Designing a minibinder against the flagellar chaperone FliS

The surface our binder covers is a stretch of helices and connecting loops, with hydrophobic side chains bordered by polar and charged ones. It belongs to FliS, a flagellar secretion chaperone from Marinagarivorans.

Target sequence: MAVAQTKAALVMQEQAEQLTSHQVISLLMDGAIERASGLIMAIHAGNDENRDILNAKLKAIINGLRQSLDFELGGAVAQNLASLYEYMIERLTVTEADQEQLLEAVTESRRLISEVKSGWDNMDLRVPDLAQGA

Starting binder, 93 residues: SEEEEEEEEEEFEEEFEELLEESGISDSFARIALRILRKMWKNAKDDPEGRRQFRGAFSGLAENLLGNPDFLERFAEAFDDPDAAKLYALLRQ

Every structure and outcome here is a computed prediction, with no affinity measurement behind it. Each step mutates the incumbent, the best binder so far, and is judged against it.

Q: What does F29R do in binder helix 2?

A: Predicted affinity rises sharply. The phenylalanine lay against target Y87, whereas the arginine forms a salt bridge with target E90. Binder D27 also loses an unfavorable approach to target E108. This polar edge seems to suit a polar residue, and the mutant becomes the incumbent.

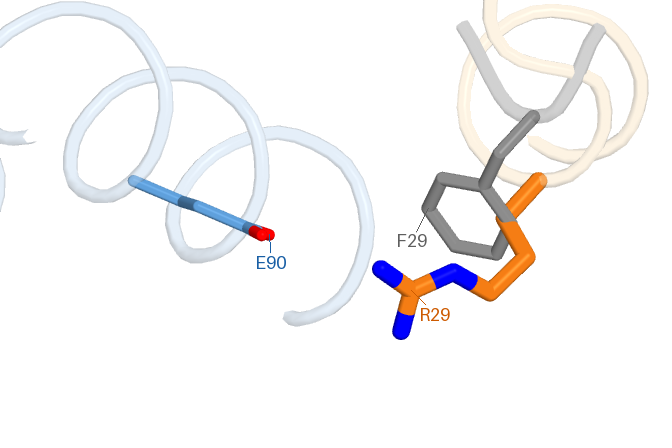
F29R near target E90, with the old binder laid onto the new pose; in close-ups, old side chains are gray, new ones orange and target residues blue. The close-ups each come from a single predicted structure, whose polar contacts are dashed; some don't hold up in repeat predictions, and the text doesn't count them.

Q: What about F58Q/K86R, in helices 3 and 5?

A: Computed binding goes down. F58 sat among target I25, M29, L69, L81, Y85 and W120. Glutamine makes hydrogen bonds there but loses M29 and L81, probably a poor trade in so greasy a pocket. R86 also gives up the lysine's contact with target L27, so either mutation could be responsible.

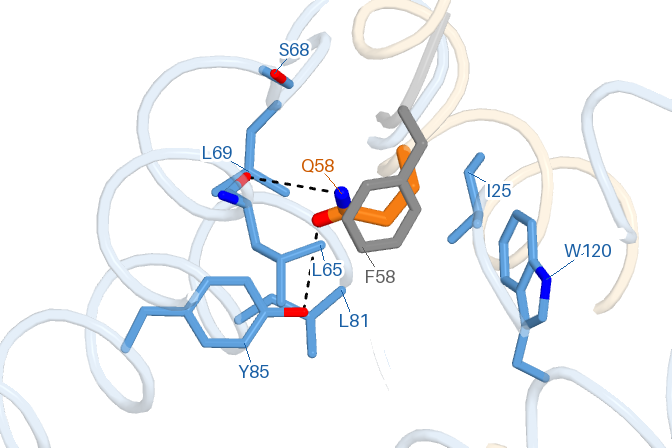
F58Q among target I25, L65, L69, L81, Y85 and W120.

Q: Suppose we try S23E in helix 1?

A: It is predicted to impair binding. Serine rested against target R111, and glutamate turns that contact into a salt bridge. Elsewhere, though, binder D83 loses its bridge to target R35, and binder K86 leaves target L27. A new charge pair need not be a net gain.

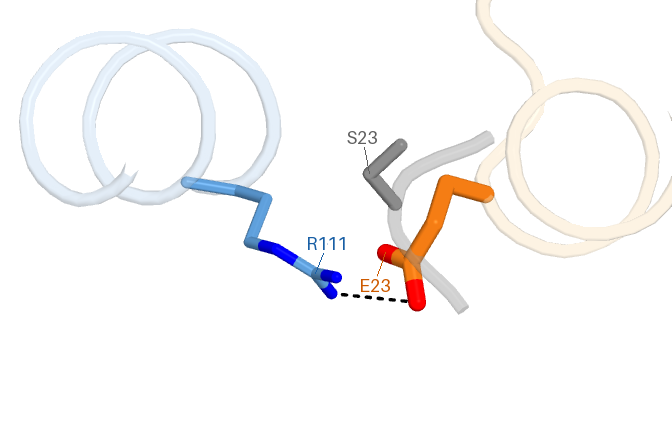
S23E beside target R111.

Q: And S23E/R55F together?

A: Predicted affinity falls. E23 again pairs with target R111, and F55 in helix 3 lies against target W120 and M123, where arginine made little contact. Binder I25, however, leaves target E108 and L112. The ring evidently does not rescue S23E.

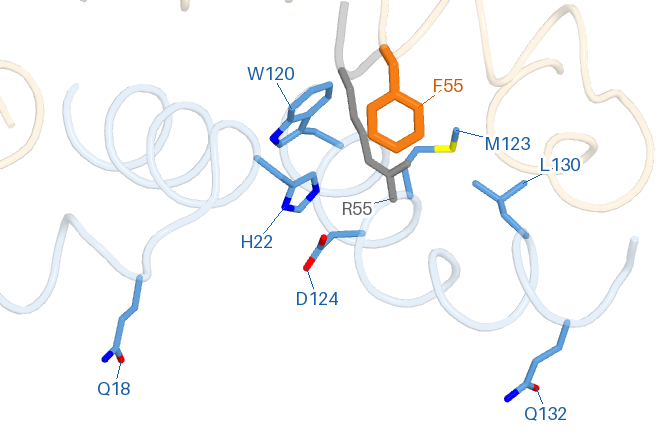
R55F near target Q18, H22, W120, M123 and D124.

Q: How does R55D/S59I fare in helix 3?

A: By the model, it is far less likely to bind, and no reliable pose emerges. Isoleucine cannot keep the serine's hydrogen bond to target D70, and aspartate might be repelled by target D124. Both explanations are guesses.

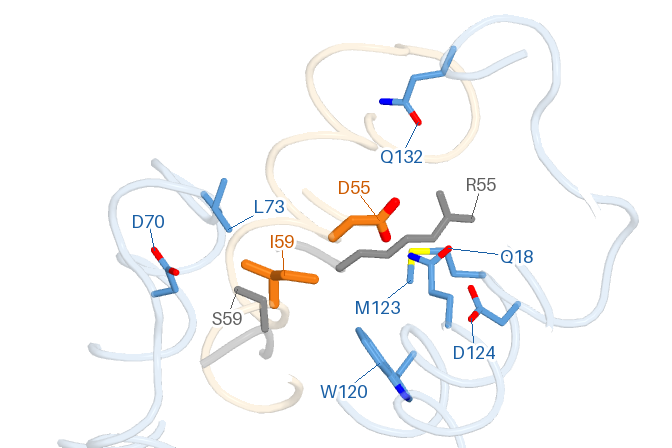
R55D/S59I laid onto the earlier design's pose, near target Q18, D70, W120 and D124.

Q: What happens with A57Q/L61I, in the same helix?

A: Computed binding drops steeply, and the binder cannot be placed with confidence. A57 had sat against target A78, with a backbone hydrogen bond to target D70, while L61 met target I25, L28 and S68. A longer or differently branched side chain may crowd these sites.

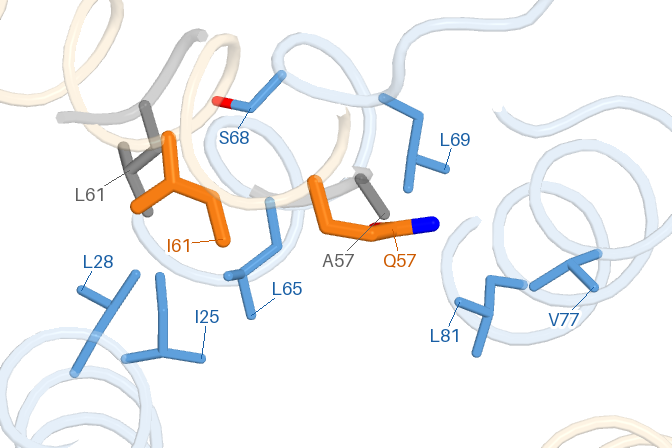
A57Q/L61I among target I25, L28, S68, L69, V77 and L81.

Q: Where does I36N/A62I take us?

A: Predicted affinity rises a long way. In helix 2, N36 keeps the old contact with target N80 and adds a hydrogen bond to it. In helix 3, alanine reached only target S21, while isoleucine also covers V24 and I25. Amide meets amide and hydrocarbon meets hydrocarbon, so both plausibly help, and both are carried forward.

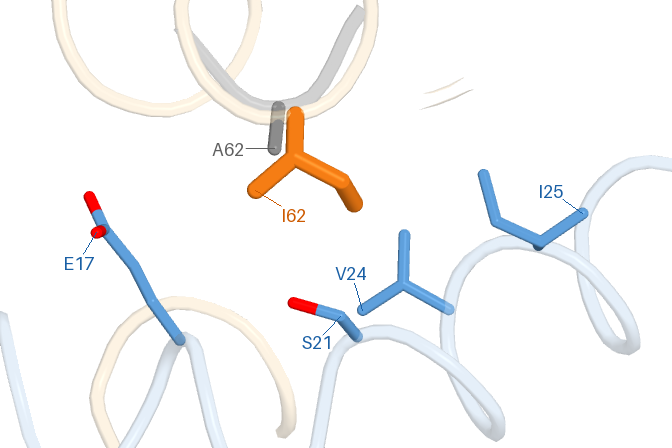
A62I beside target S21, V24 and I25.

Q: What follows from S26F/L61R?

A: The pair is predicted to be harmful. Loop position 26 only grazes the target with either side chain. R61 abandons the leucine's contacts with target I25, L28 and L65 and lies along S68, L69 and D70 instead. Uncovering that hydrophobic patch is the likelier cost.

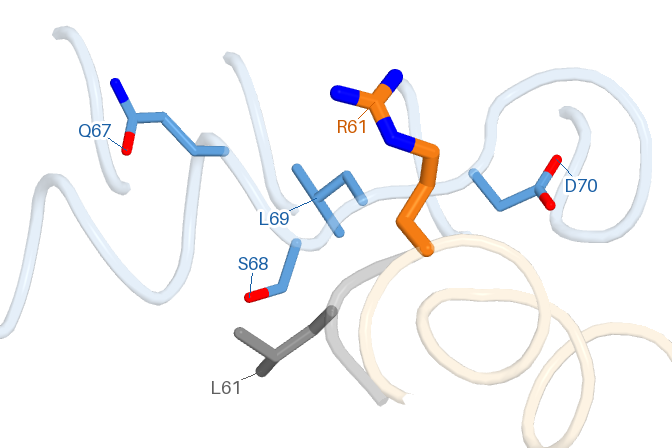
L61R near target Q67, S68, L69 and D70, with the old binder laid onto the new pose.

Q: What does R55F do by itself?

A: Computed binding is essentially unchanged. The arginine touched target L125, and the ring spreads over target Q18, H22, W120 and M123. The broader contact brings no clear benefit, so the incumbent stays.

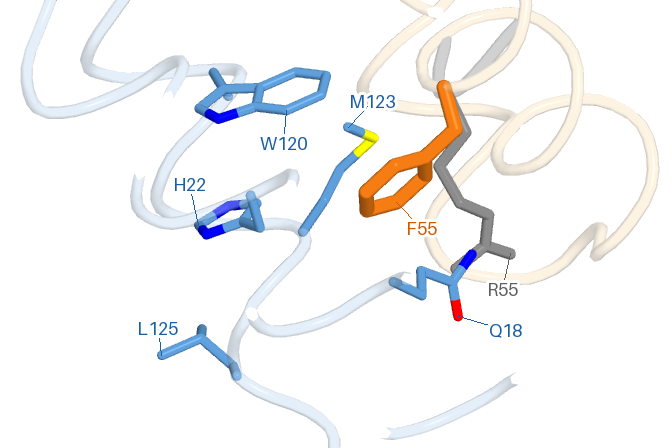
R55F near target Q18, H22, W120, M123 and L125.

Q: Suppose we add hydroxyls, with F75Y/F79Y?

A: Predicted affinity falls. Y75 in helix 4 keeps its contacts with target L28, I61 and G64. In the following loop, Y79 hydrogen-bonds to the backbone of target L28 and G31 but leaves I61, and binder D80 loses its salt bridge to target R35. The hydroxyls may not repay the disturbance.

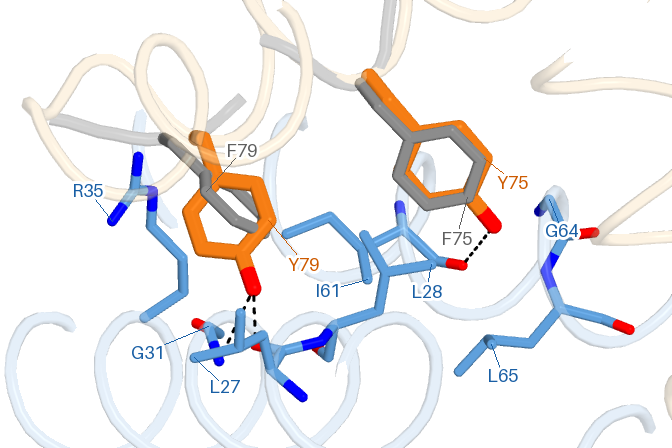
F75Y/F79Y among target L28, G31, R35, I61 and G64.

Q: What do we learn from R29S?

A: It is predicted to be harmless, although the salt bridge to target E90 disappears and serine makes no lasting contact. The first step's gain may therefore owe more to removing phenylalanine than to adding charge. The incumbent keeps R29.

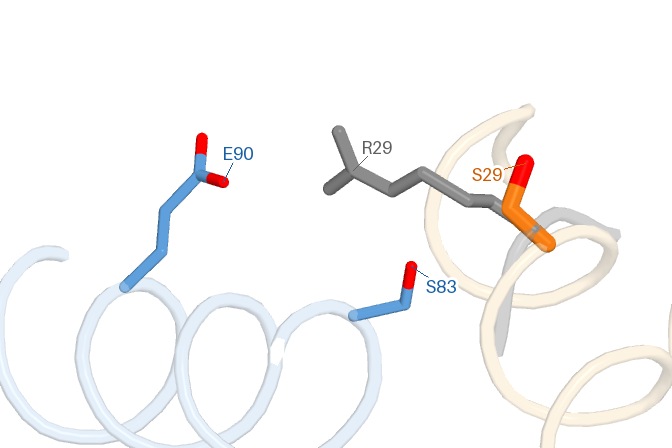
R29S near target S83 and E90.

Q: How about G56L/F79T?

A: The mutant is less likely to bind, by the model. L56 in helix 3 reaches target L73, which glycine only brushed. T79 keeps target I61 but loses the ring's contacts with L28 and G31, and the bridge from binder D80 to target R35 breaks again. Suspicion falls on position 79, though it is not tested alone.

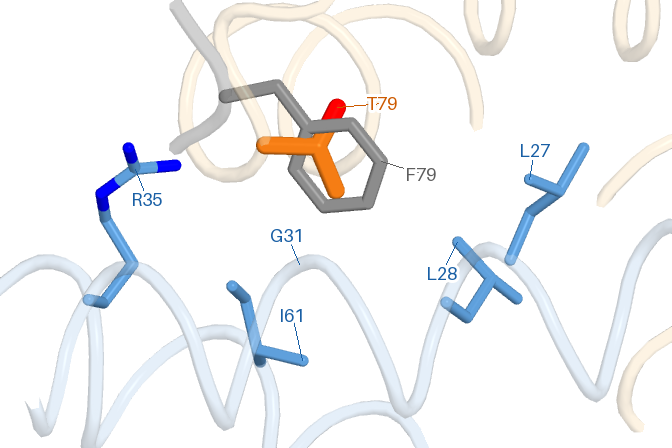
F79T near target L28, G31, R35 and I61.

Q: And M40R/A44K, in helix 2?

A: Predicted affinity holds about level. Methionine lay on target A76 and V77, whereas arginine only skims V77, and position 44 has no stable contact before or after. A new salt bridge between binder E22 and target R111 may compensate. Neither mutation is kept.

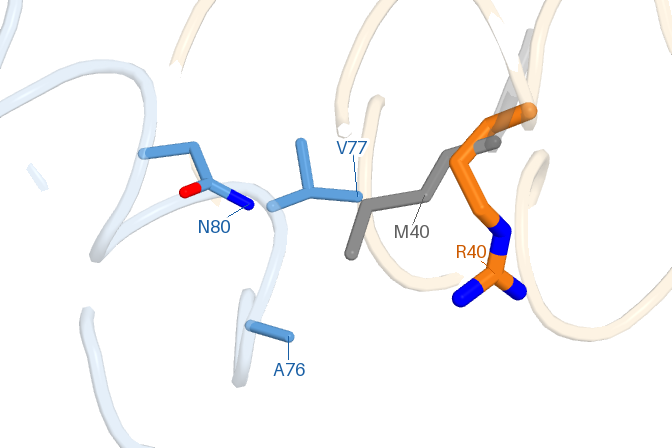
M40R beside target A76, V77 and N80.

Q: What is the effect of I25M/L65F?

A: Computed binding goes down. The binder's loop residue I25 touched target E108 and L112, while methionine shifts to target Y87. F65 in helix 3 makes firmer contact with target L28 than leucine did. Losing the hold on L112 may outweigh that gain.

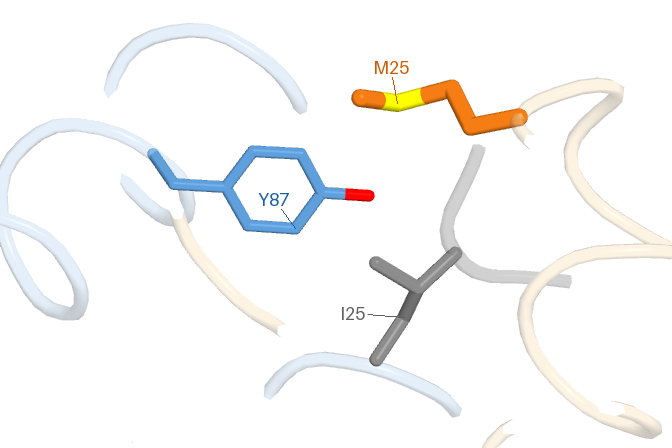
I25M near target Y87, with the old binder laid onto the new pose.

Q: What comes of A57L/L91Y?

A: It is predicted to impair binding severely. L57 keeps the alanine's contacts and adds target L69, V77 and L81, but binder I62 loses target I25 and binder N64 loses its hydrogen bond to target S68. In helix 5, Y91 gives up the leucine's contact with target V24. Extra bulk at 57 may wedge helix 3 out of place, which would also fit the glutamine result.

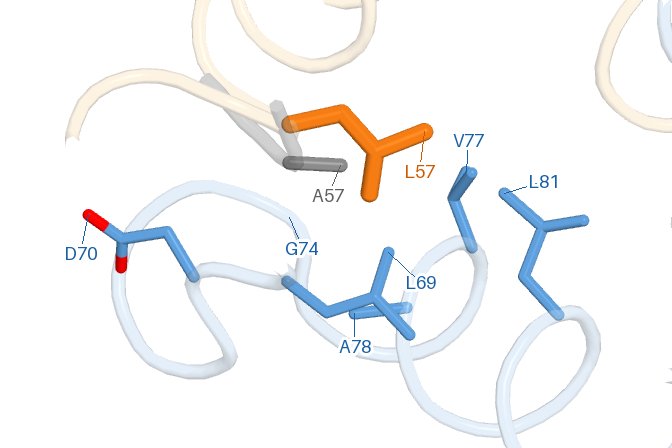
A57L among target L69, D70, V77, A78 and L81.

Q: What about W41F/R51Y, in helices 2 and 3?

A: Predicted affinity rises. Tryptophan lay over target E115, V116 and G119; the smaller ring leaves E115 and gains W120 and M123. Y51 keeps target M123 and trades D124 for L125. Both move toward hydrophobic partners, a plausible reason for the gain, and both join the incumbent.

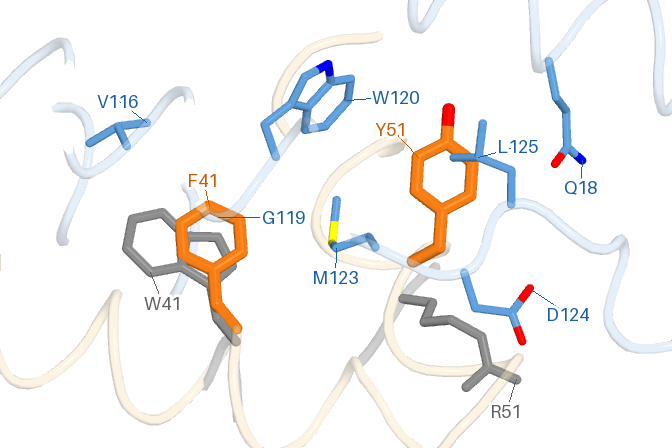
W41F/R51Y near target V116, G119, W120, M123 and L125.

Q: How does R55F behave on this background?

A: Computed binding hardly moves. Arginine now touches target Q18, and phenylalanine adds H22, W120 and M123. Once more a wider footprint earns nothing clear, and R55 stays.

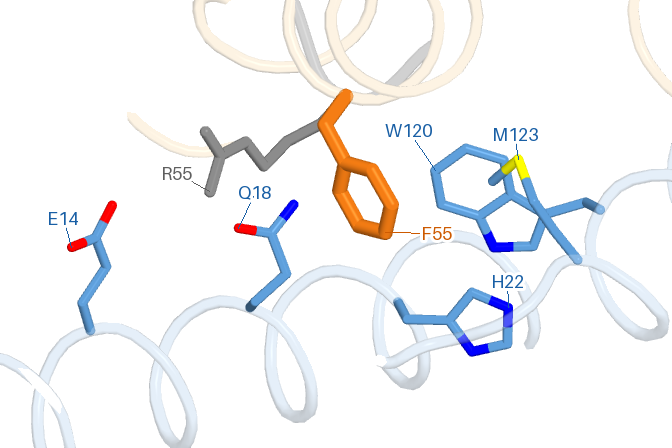
R55F near target Q18, H22, W120 and M123.

Q: What does M40L do?

A: It is predicted to be harmful. Leucine keeps target V77 but loses A76, and neighboring binder F41 leaves target W120 and M123. Since arginine was tolerated, in a pair on an earlier incumbent, the trouble may be leucine's branched shape more than the lost contact.

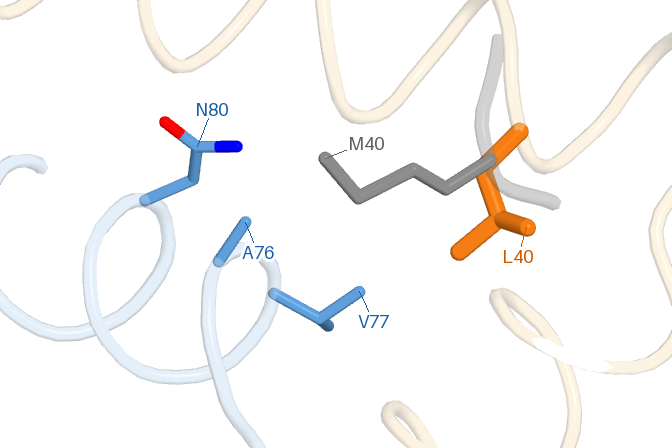
M40L beside target A76, V77 and N80.

Q: And R38P/L91A?

A: Predicted affinity falls. Proline removes the arginine's salt bridge to target E115 and is likely to strain helix 2, while alanine no longer reaches target V24. Either could account for the decline.

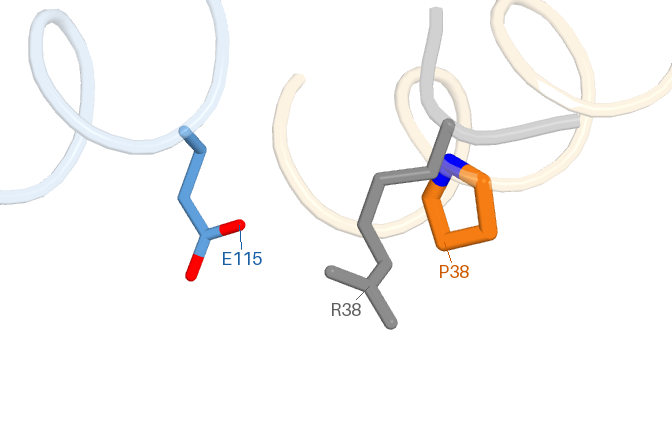
R38P beside target E115.

The best design overall carries F29R/I36N/W41F/R51Y/A62I. It is predicted to bind far better than the start, with a confidently modelled interface.

Final sequence: SEEEEEEEEEEFEEEFEELLEESGISDSRARIALRNLRKMFKNAKDDPEGYRQFRGAFSGLIENLLGNPDFLERFAEAFDDPDAAKLYALLRQ

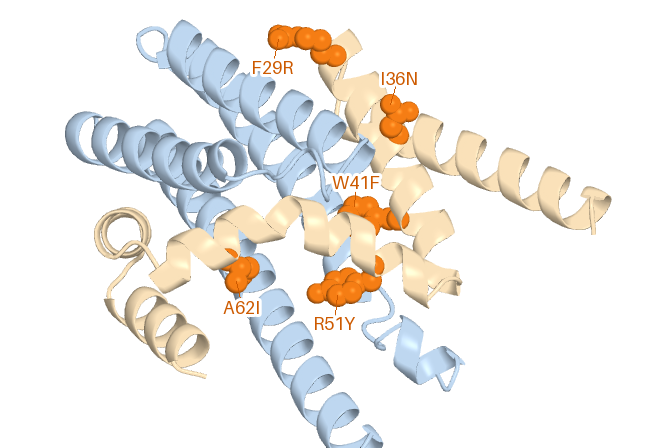
The whole final complex, with the target pale blue, the binder pale orange and side chains that differ from the start as orange spheres.

What this target wants, according to the predictions, is a well-fitted hydrophobic core. They favor binder F58 in the pocket by target L81 and W120, and aliphatic L61 and I62 over target V24, I25 and L28. They favor F75 and F79 against target L28 and I61, L91 on target V24, and rings at 41 and 51 around target M123. Position 57 seems best left small and position 40 unbranched. Much of this rests on paired mutations, so individual assignments are tentative.

Around the core, the predictions favor polar partners: arginine or serine at binder 29, N36 facing target N80, and S59 near target D70, with the salt bridges from binder R38 to target E115 and binder D80 to target R35 preserved. They argue against polar groups in the core, phenylalanine at 29, glutamate at 23 and proline in helix 2, and against assuming that more contact means a better binder.